# Fitting an antibody to a CdiA nuclease domain

A helical tyrosine, with aliphatic side chains beside it and arginines nearby, marks this site on the tRNA nuclease CdiA C-terminal domain-containing protein from Capnocytophaga. The binder is an antibody Fv. All structures and outcomes here are computed, and only experiments could confirm them.

Target sequence: MEENTTDHKISSLKERYHGITFSVLYESPNGGLVERFNQGVQGKKEKYKNIEALKILADSGRQYRLLPLIQDGEKNPDAFNLHTEKYVDIKVGESNNGKNIIQGALKEANRQGVAEVIIHFTQELTSNREVYDALKATFKLKRAEKIQEITIITHRNRIIAFKTDRLK

Starting antibody: VH: QVQLVQSGAEVKKPGASVKVSCKASGYTDDDYVIHWVRQAPGQGLEWIGEFYVFFDKTNYNEKFKSKATMTVDTSTNTAYMELSSLRSEDTAVYYCASEDALSASSGLAYWGQGTLVTVSS VL: DIQMTQSPSSLSASVGDRVTITCSASSSVGYSYWYQQKPGKAPKLLIYDTSKLQSGVPSRFSGSGSGTDYTFTISSLQPEDIATYYCQQPRFVPLTFGQGTKVEIK

Predicted complex (target, then binder):
Amino acid sequence: MEENTTDHKISSLKERYHGITFSVLYESPNGGLVERFNQGVQGKKEKYKNIEALKILADSGRQYRLLPLIQDGEKNPDAFNLHTEKYVDIKVGESNNGKNIIQGALKEANRQGVAEVIIHFTQELTSNREVYDALKATFKLKRAEKIQEITIITHRNRIIAFKTDRLK
Amino acid sequence: QVQLVQSGAEVKKPGASVKVSCKASGYTDDDYVIHWVRQAPGQGLEWIGEFYVFFDKTNYNEKFKSKATMTVDTSTNTAYMELSSLRSEDTAVYYCASEDALSASSGLAYWGQGTLVTVSS
Amino acid sequence: DIQMTQSPSSLSASVGDRVTITCSASSSVGYSYWYQQKPGKAPKLLIYDTSKLQSGVPSRFSGSGSGTDYTFTISSLQPEDIATYYCQQPRFVPLTFGQGTKVEIK
Repeated sequence: MEENTTDHKISSLKERYHGITFSVLYESPNGGLVERFNQGVQGKKEKYKNIEALKILADSGRQYRLLPLIQDGEKNPDAFNLHTEKYVDIKVGESNNGKNIIQGALKEANRQGVAEVIIHFTQELTSNREVYDALKATFKLKRAEKIQEITIITHRNRIIAFKTDRLK
Repeated sequence: QVQLVQSGAEVKKPGASVKVSCKASGYTDDDYVIHWVRQAPGQGLEWIGEFYVFFDKTNYNEKFKSKATMTVDTSTNTAYMELSSLRSEDTAVYYCASEDALSASSGLAYWGQGTLVTVSS
Repeated sequence: DIQMTQSPSSLSASVGDRVTITCSASSSVGYSYWYQQKPGKAPKLLIYDTSKLQSGVPSRFSGSGSGTDYTFTISSLQPEDIATYYCQQPRFVPLTFGQGTKVEIK
């Protein structure tokens, strides 16, 4: 088996995940990539949904690495963005309540201390307006200050990635 | 009701720049996407790029990334596209069109009337 | 870039005929949209999400398909349907249109 990840030894990732190797789970024609850990387990029951969201993003050329659970008393982000070198939390929303999905995703990602959040809406939402309002309120009330970029995957697999600076 | 009204036709010499405007009305929020599409005489439709107004996010067709600059003035709900270093092959009708950003399912339902840009010496 | 290839590039049919236009994507796009354009006018959205009819569009227009292969149908061609029709993939940047199909009346 050849490790074809071109692992360039990102220092913060290398230290915490010492001894963990990664393999290509999915590669797209556009150079997108999803890598997965070879040792350990994913902490979330919803691991297949996280993989599906990352594959959608990889089809657009993005590159991510799924991270294992590390039992060291620290928080466990879902993934690592190989381009930005930032930790990522993933929320797959299966309801049509966009407000609750946004609020829950941003609260958890901020508690995790990650700089990036992926939010996958798998159903058409009852109100797009409530998504916009929830985003504005969350950052106006300073409830997600550590989050620097949000990536939304719509239920039609369109991708909207934006910096949070404008919301603050 | 949503309407997109574009600026008038332009005649330019090679090497010049042009700035086309697209005024959006009927929106009550900045939750829309403005697209720019061109059509050279007798040719098909070619997508230039999109601007997500709420998210302040632009995606360009790589072919046009050094040619076109898209902006939006949210205080007037007016989108602009500036084309630089014009050449004769830039002669085309330029359309703005819009959709809802999160729905993405409605397609380009609203179109401006088009702006003819003619580049000739 | 995803190439959208329409077939045929032009066709001539009689009033009342069933007209079928196909659109093939160079890789899977999930959905196709369809536009009608009359000379000197902006395109008009007819079909979104592959098969959903835009408001105010007559029911003789329909669409179907999935993955890479999409079909647009006019069940009974009318004189006012003389136009060029374009398919579009709405998912991957750059968004791309088919090259167009010119429909004429015999």

Antibody residues carry H: for heavy or L: for light and are numbered sequentially along each chain; target residues have no prefix. At the start, H:Phe54, H:Phe55 and H:Leu102 gather around that tyrosine, Tyr132, while acidic antibody residues pair with Arg129, Arg156, Arg158 and Arg166. Each design is built from, and compared with, the best so far, called the incumbent.

## CDR-H3 and the flanking loops

Design 1. What does H:A101L do in CDR-H3?

Result: It is predicted to be highly damaging. H:Ala101 only grazes Tyr132, Thr154 and Ile160. Leucine adds bulk there, but the variant cannot be placed reliably on the target, so the cause is unclear.

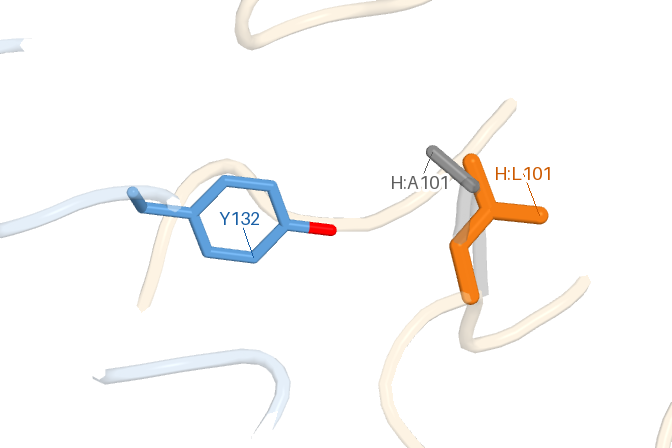
H:A101L near Tyr132, overlaid on the earlier pose, with the old side chain gray, the new one orange and the target blue. Here and below, any dashes link polar atoms that lie close in one sampled model; only those that persist from model to model count as bonds in the text.

Design 2. How does H:Ala101's parent antibody respond to L:F92K in CDR-L3?

Result: The modelled interaction gets much weaker. L:Phe92 rests against Asp59, whereas lysine finds no lasting partner despite its complementary charge. The pose shifts, breaking the L:Arg91 salt bridge to Asp59 and the L:Pro90 backbone hydrogen bond to Arg158. The ring may help seat the light chain.

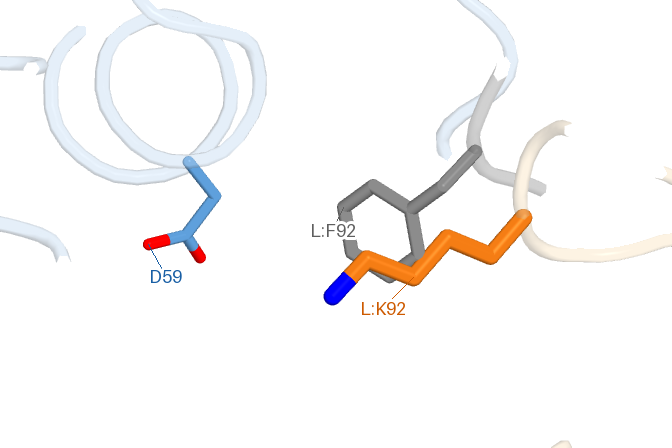
L:F92K beside Asp59.

Design 3. What happens when H:D29Y/H:L102E alters CDR-H1 and CDR-H3 together?

Result: The pair is far inferior by the score. H:Tyr29 loses the aspartate's salt bridge to Arg129. H:Glu102 pairs with that arginine instead, abandoning the leucine's contacts with Asn128, Val131, Tyr132 and Ile152. A carboxylate probably suits that largely nonpolar patch poorly, although either mutation could contribute.

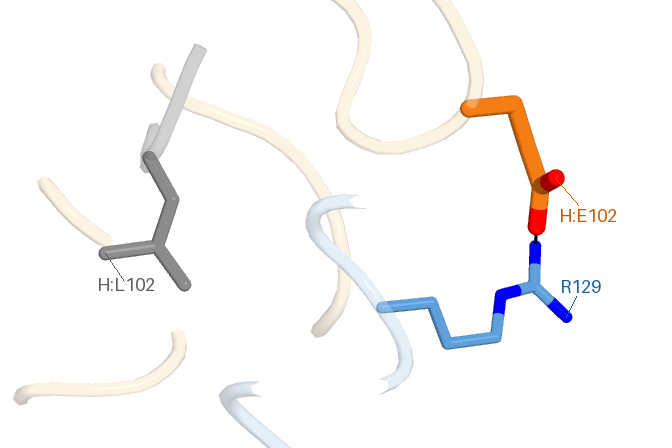
H:L102E and Arg129, with the old binder overlaid on the new pose.

Design 4. What comes of H:A101L/H:L102F, which enlarges adjacent CDR-H3 residues?

Result: The modelled interaction gets stronger, and this design replaces the start as incumbent. H:Phe102 keeps the leucine's partners, reaches Phe121, Leu125 and Thr154, and forms backbone hydrogen bonds with Leu125 and Asn128. H:Leu101 lies against Thr154 and Ile160. Since H:A101L alone fares badly, phenylalanine makes the difference in this background, plausibly by filling the hydrophobic pocket more completely. Whether it needs H:Leu101 is untested.

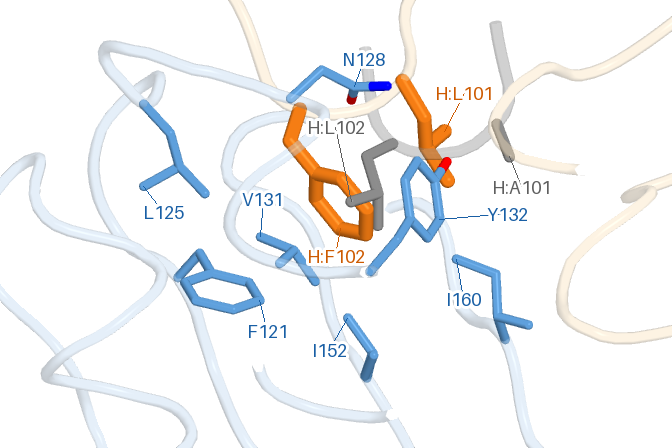
H:A101L/H:L102F among Phe121, Leu125, Asn128, Val131, Tyr132, Ile152 and Ile160.

Design 5. How does the same loop take H:D100N/H:F102S?

Result: The combination is predicted to be severely damaging. Previously H:Asp100 touches Asn128 and H:Phe102 occupies the pocket; the variant has no trustworthy pose to compare. Replacing a large ring with a small polar group is a likely cause, but the lost charge at H:100 cannot be excluded.

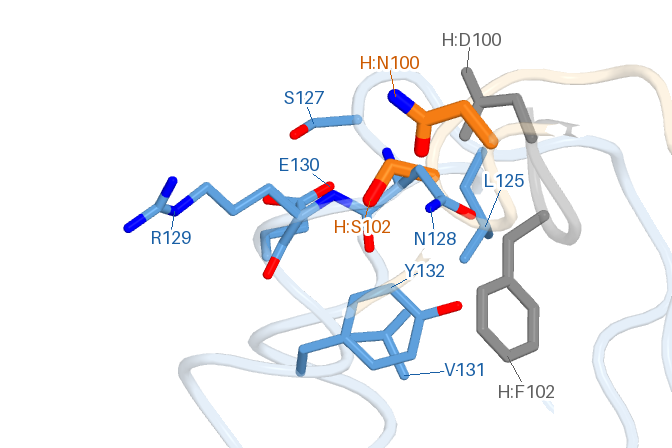
H:D100N/H:F102S overlaid on the earlier pose, near Leu125, Asn128, Val131 and Tyr132.

## Around CDR-H2

Design 6. What is the effect of H:F54M/H:A104L, spanning CDR-H2 and CDR-H3?

Result: By the score, it is far inferior. H:Met54 retains Tyr132 and Leu135 but loses the ring's reach to Lys136 and Leu167, and H:Phe55 leaves Tyr132. H:Leu104 settles against Glu124 and Leu125, which alanine only brushes. Thinner packing around the tyrosine may outweigh that gain, though neither mutation is tested alone.

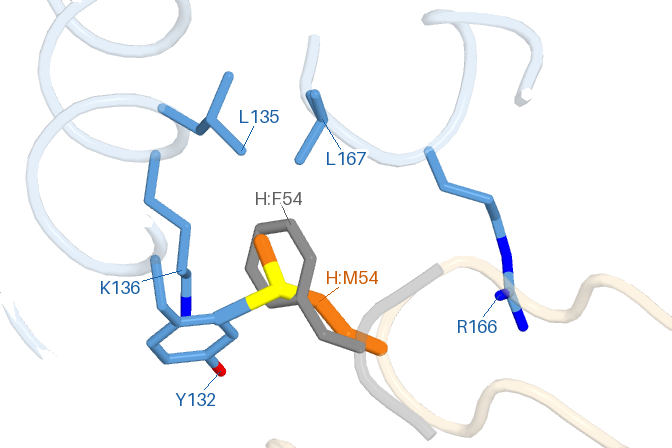
H:F54M with Tyr132, Leu135, Lys136, Arg166 and Leu167.

Design 7. And what of H:F55P, one residue along?

Result: The modelled interaction weakens sharply. Proline still meets Ile160 and Phe162 and adds a backbone hydrogen bond to Arg166, but gives up Tyr132, Leu135 and Ile152. Phenylalanine appears to bridge the target's helix and strands, a span too long for proline, which also constrains the backbone.

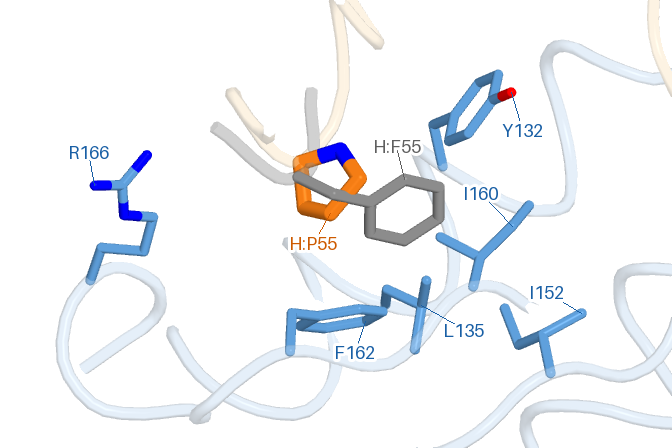
H:F55P with Tyr132, Leu135, Ile152, Ile160, Phe162 and Arg166.

Design 8. What follows when H:Y52W exchanges one aromatic for another?

Result: This design is inferior by the score. Tryptophan lies against Arg158 and Ile160 but lacks tyrosine's hydrogen bond to Arg158, and H:Leu101 loses Thr154 and Ile160. The hydroxyl probably matters, and the larger ring may disturb CDR-H3.

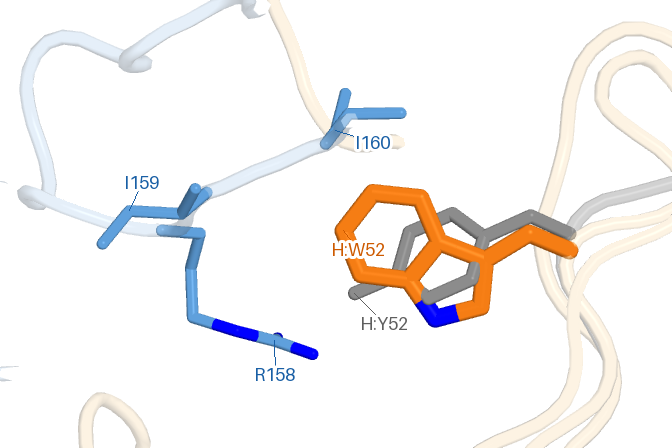
H:Y52W beside Arg158, Ile159 and Ile160.

## CDR-H3 at Asn128 and Arg156

Design 9. How does H:D100Q, which removes a negative charge, fare?

Result: It is predicted to be advantageous and joins the incumbent. Glutamine touches Asn128 as aspartate does, while H:Leu101 gains a backbone hydrogen bond to Arg156 and loses Thr154. A longer, neutral side chain may let the loop settle differently, but these contacts offer no clear explanation.

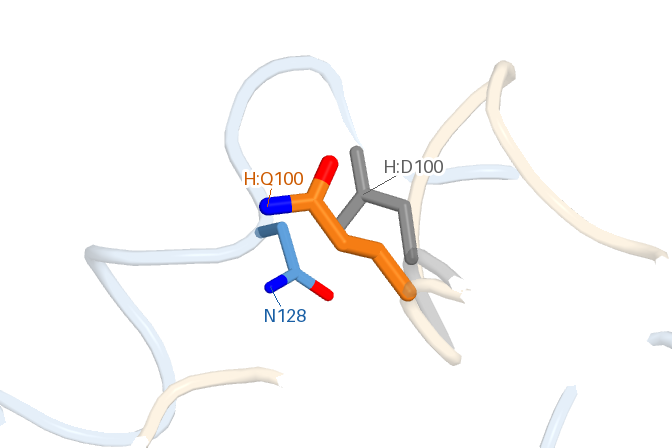
H:D100Q beside Asn128.

Design 10. What does the branched, nonpolar side chain of H:S105V do?

Result: The design is superior by the score and becomes the incumbent. Serine has no persistent contact, and valine merely skims Arg156. Elsewhere, H:Asp31 gains a hydrogen bond to Asn128, while H:Leu101 trades Ile160 and its backbone hydrogen bonds for packing against Thr154 and Arg158. The benefit seems indirect, perhaps through valine restricting the loop's shape.

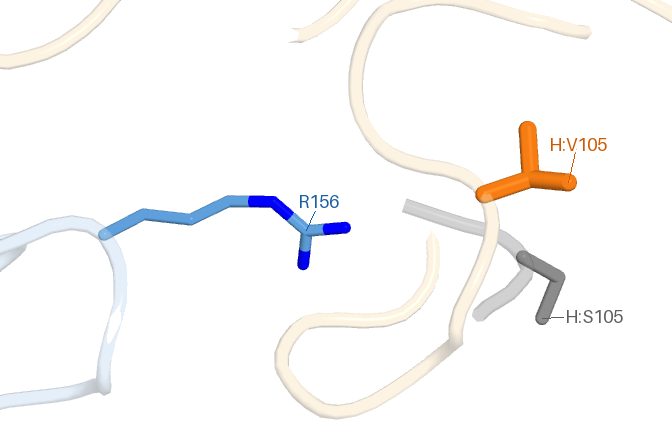
H:S105V near Arg156.

## The charged rim and the pocket beside it

Design 11. What changes with L:K52R in CDR-L2?

Result: It is predicted to be tolerated, with no gain, so the incumbent stays. Lysine hardly reaches Glu124; arginine forms a salt bridge with it but also sits near the positive Arg156. Attraction and repulsion may cancel.

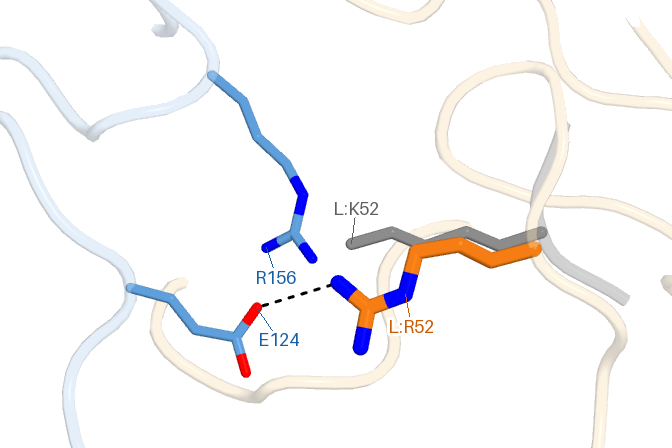
L:K52R with Glu124 and Arg156.

Design 12. How does H:D31T/H:F102A affect the interface?

Result: It is far inferior by the score. In the incumbent, H:Asp31 hydrogen-bonds to Asn128, pairs with Arg129 and touches Tyr132, while H:Phe102 fills the pocket. No dependable pose emerges for the variant. An emptied pocket would agree with design 5, but again a second mutation prevents assigning the cause.

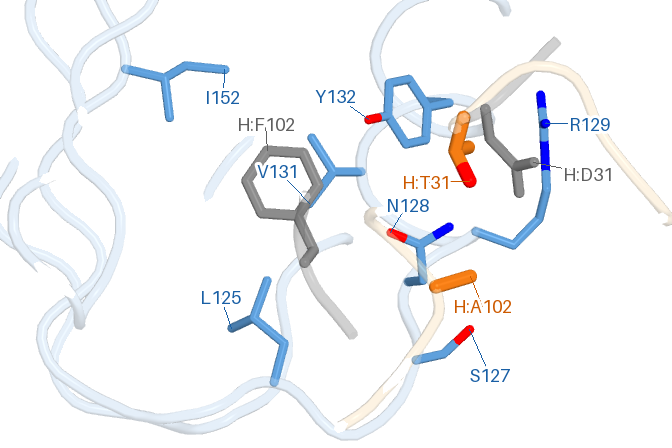
H:D31T/H:F102A overlaid on the earlier pose, near Leu125, Asn128, Arg129, Val131, Tyr132 and Ile152.

Design 13. What about H:D29E/H:S103D, lengthening one acid and adding another?

Result: The modelled interaction is about unchanged, and neither mutation is kept. H:Glu29 preserves the salt bridge to Arg129 but not to Lys136. H:Asp103 retains the backbone hydrogen bond to Arg156 and adds one to Asn128, while H:Asp31 and H:Gln100 lose contacts there. The exchanges seem to balance.

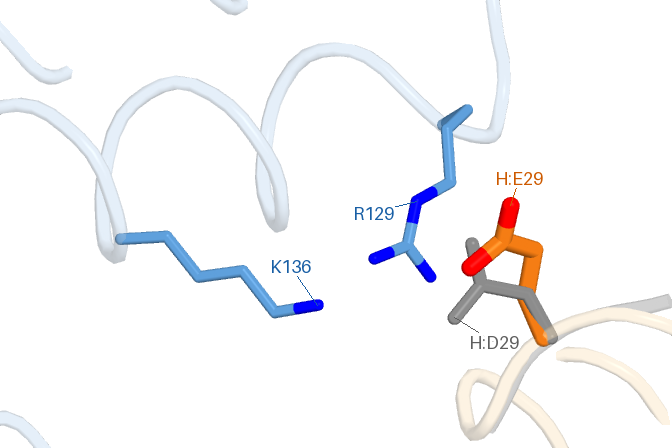
H:D29E with Arg129 and Lys136.

Design 14. What happens when L:Y31Q removes a ring from CDR-L1?

Result: The design is level by the score and is not adopted. Tyrosine leans on Arg156, whereas glutamine makes no sustained contact. That packing apparently contributes little.

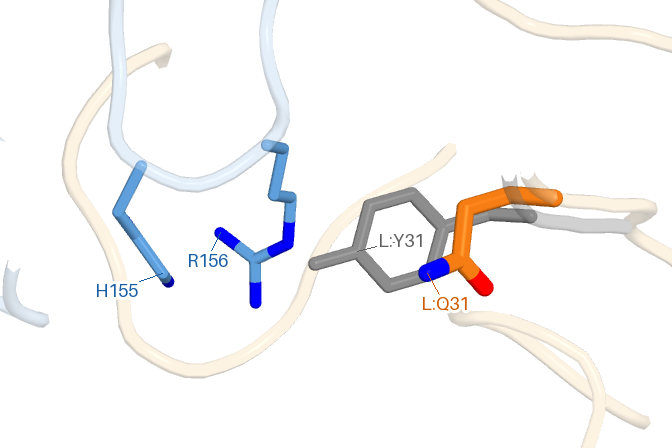
L:Y31Q near His155 and Arg156.

Design 15. What does the extra reach of H:D56E do in CDR-H2?

Result: The mutation is predicted to be tolerated, leaving the incumbent in place. Both acids touch Arg166, and glutamate adds a salt bridge, while H:Asp29 loses its bridge to Lys136. Surface ion pairs often yield little because water competes for both charges.

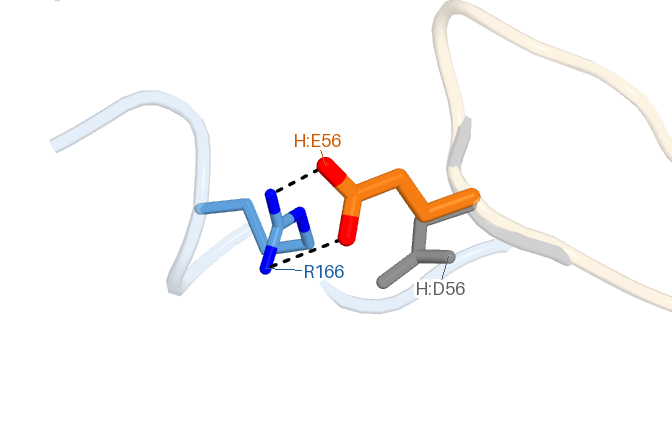
H:D56E beside Arg166.

Design 16. How does CDR-H1 respond when H:D29N swaps an acid for an amide?

Result: The modelled interaction holds roughly steady, and the incumbent remains. Asparagine gives up salt bridges to Arg129 and Lys136 but still touches Arg129 and hydrogen-bonds to it. Charge at H:29 therefore seems dispensable in this background.

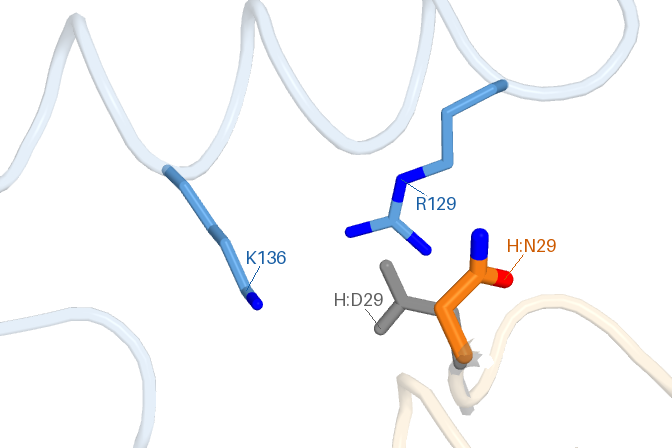
H:D29N with Arg129 and Lys136.

Design 17. What does H:S106D do by placing a CDR-H3 acid near the arginines?

Result: It is predicted to be damaging and is dropped. Aspartate keeps serine's contact with Arg156 and adds salt bridges to Arg156 and Arg158, but H:Asp31 loses its hydrogen bonds to Asn128 and H:Asp29 its bridge to Lys136. Those arginines already have acidic partners, so another may add too little to offset the disturbance.

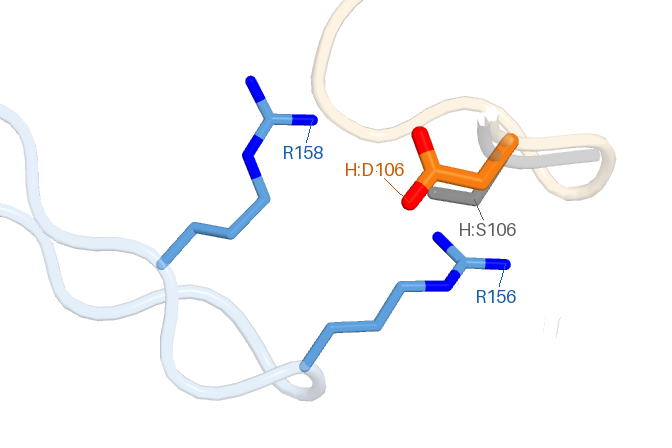
H:S106D with Arg156 and Arg158.

## The whole interface

The overall best is design 10, carrying H:D100Q/H:A101L/H:L102F/H:S105V. It is far superior to the start by the score, and its interface is predicted with confidence.

Final antibody: VH: QVQLVQSGAEVKKPGASVKVSCKASGYTDDDYVIHWVRQAPGQGLEWIGEFYVFFDKTNYNEKFKSKATMTVDTSTNTAYMELSSLRSEDTAVYYCASEQLFSAVSGLAYWGQGTLVTVSS VL: DIQMTQSPSSLSASVGDRVTITCSASSSVGYSYWYQQKPGKAPKLLIYDTSKLQSGVPSRFSGSGSGTDYTFTISSLQPEDIATYYCQQPRFVPLTFGQGTKVEIK

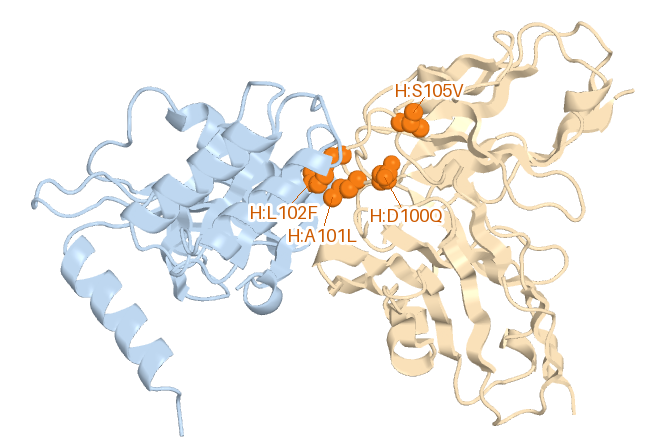
The final complex, with the target pale blue, the binder pale orange and the mutated side chains as orange spheres.

The predictions favor an aromatic core around Tyr132: phenylalanine at H:102, reaching toward Phe121 and Leu125, with H:Phe54 and H:Phe55 covering the neighboring nonpolar surface. Leucine at H:101 is supported only alongside H:Phe102, and CDR-H3 does better with glutamine at H:100 and valine at H:105. Around this core, the preferred design keeps H:Tyr52, H:Glu50 and H:Glu99 at Arg158, L:Asp49 at Arg156, H:Asp31 at Asn128 and Arg129, and L:Arg91 and L:Phe92 at Asp59.

The models allow some polar substitutions at H:29, H:56, H:103, L:31 and L:52. They disfavor proline at H:55, tryptophan at H:52, lysine at L:92, aspartate at H:106 and, on the evidence of paired mutations, small or charged residues at H:102. Overall, they favor filling the hydrophobic pocket over adding salt bridges at its rim.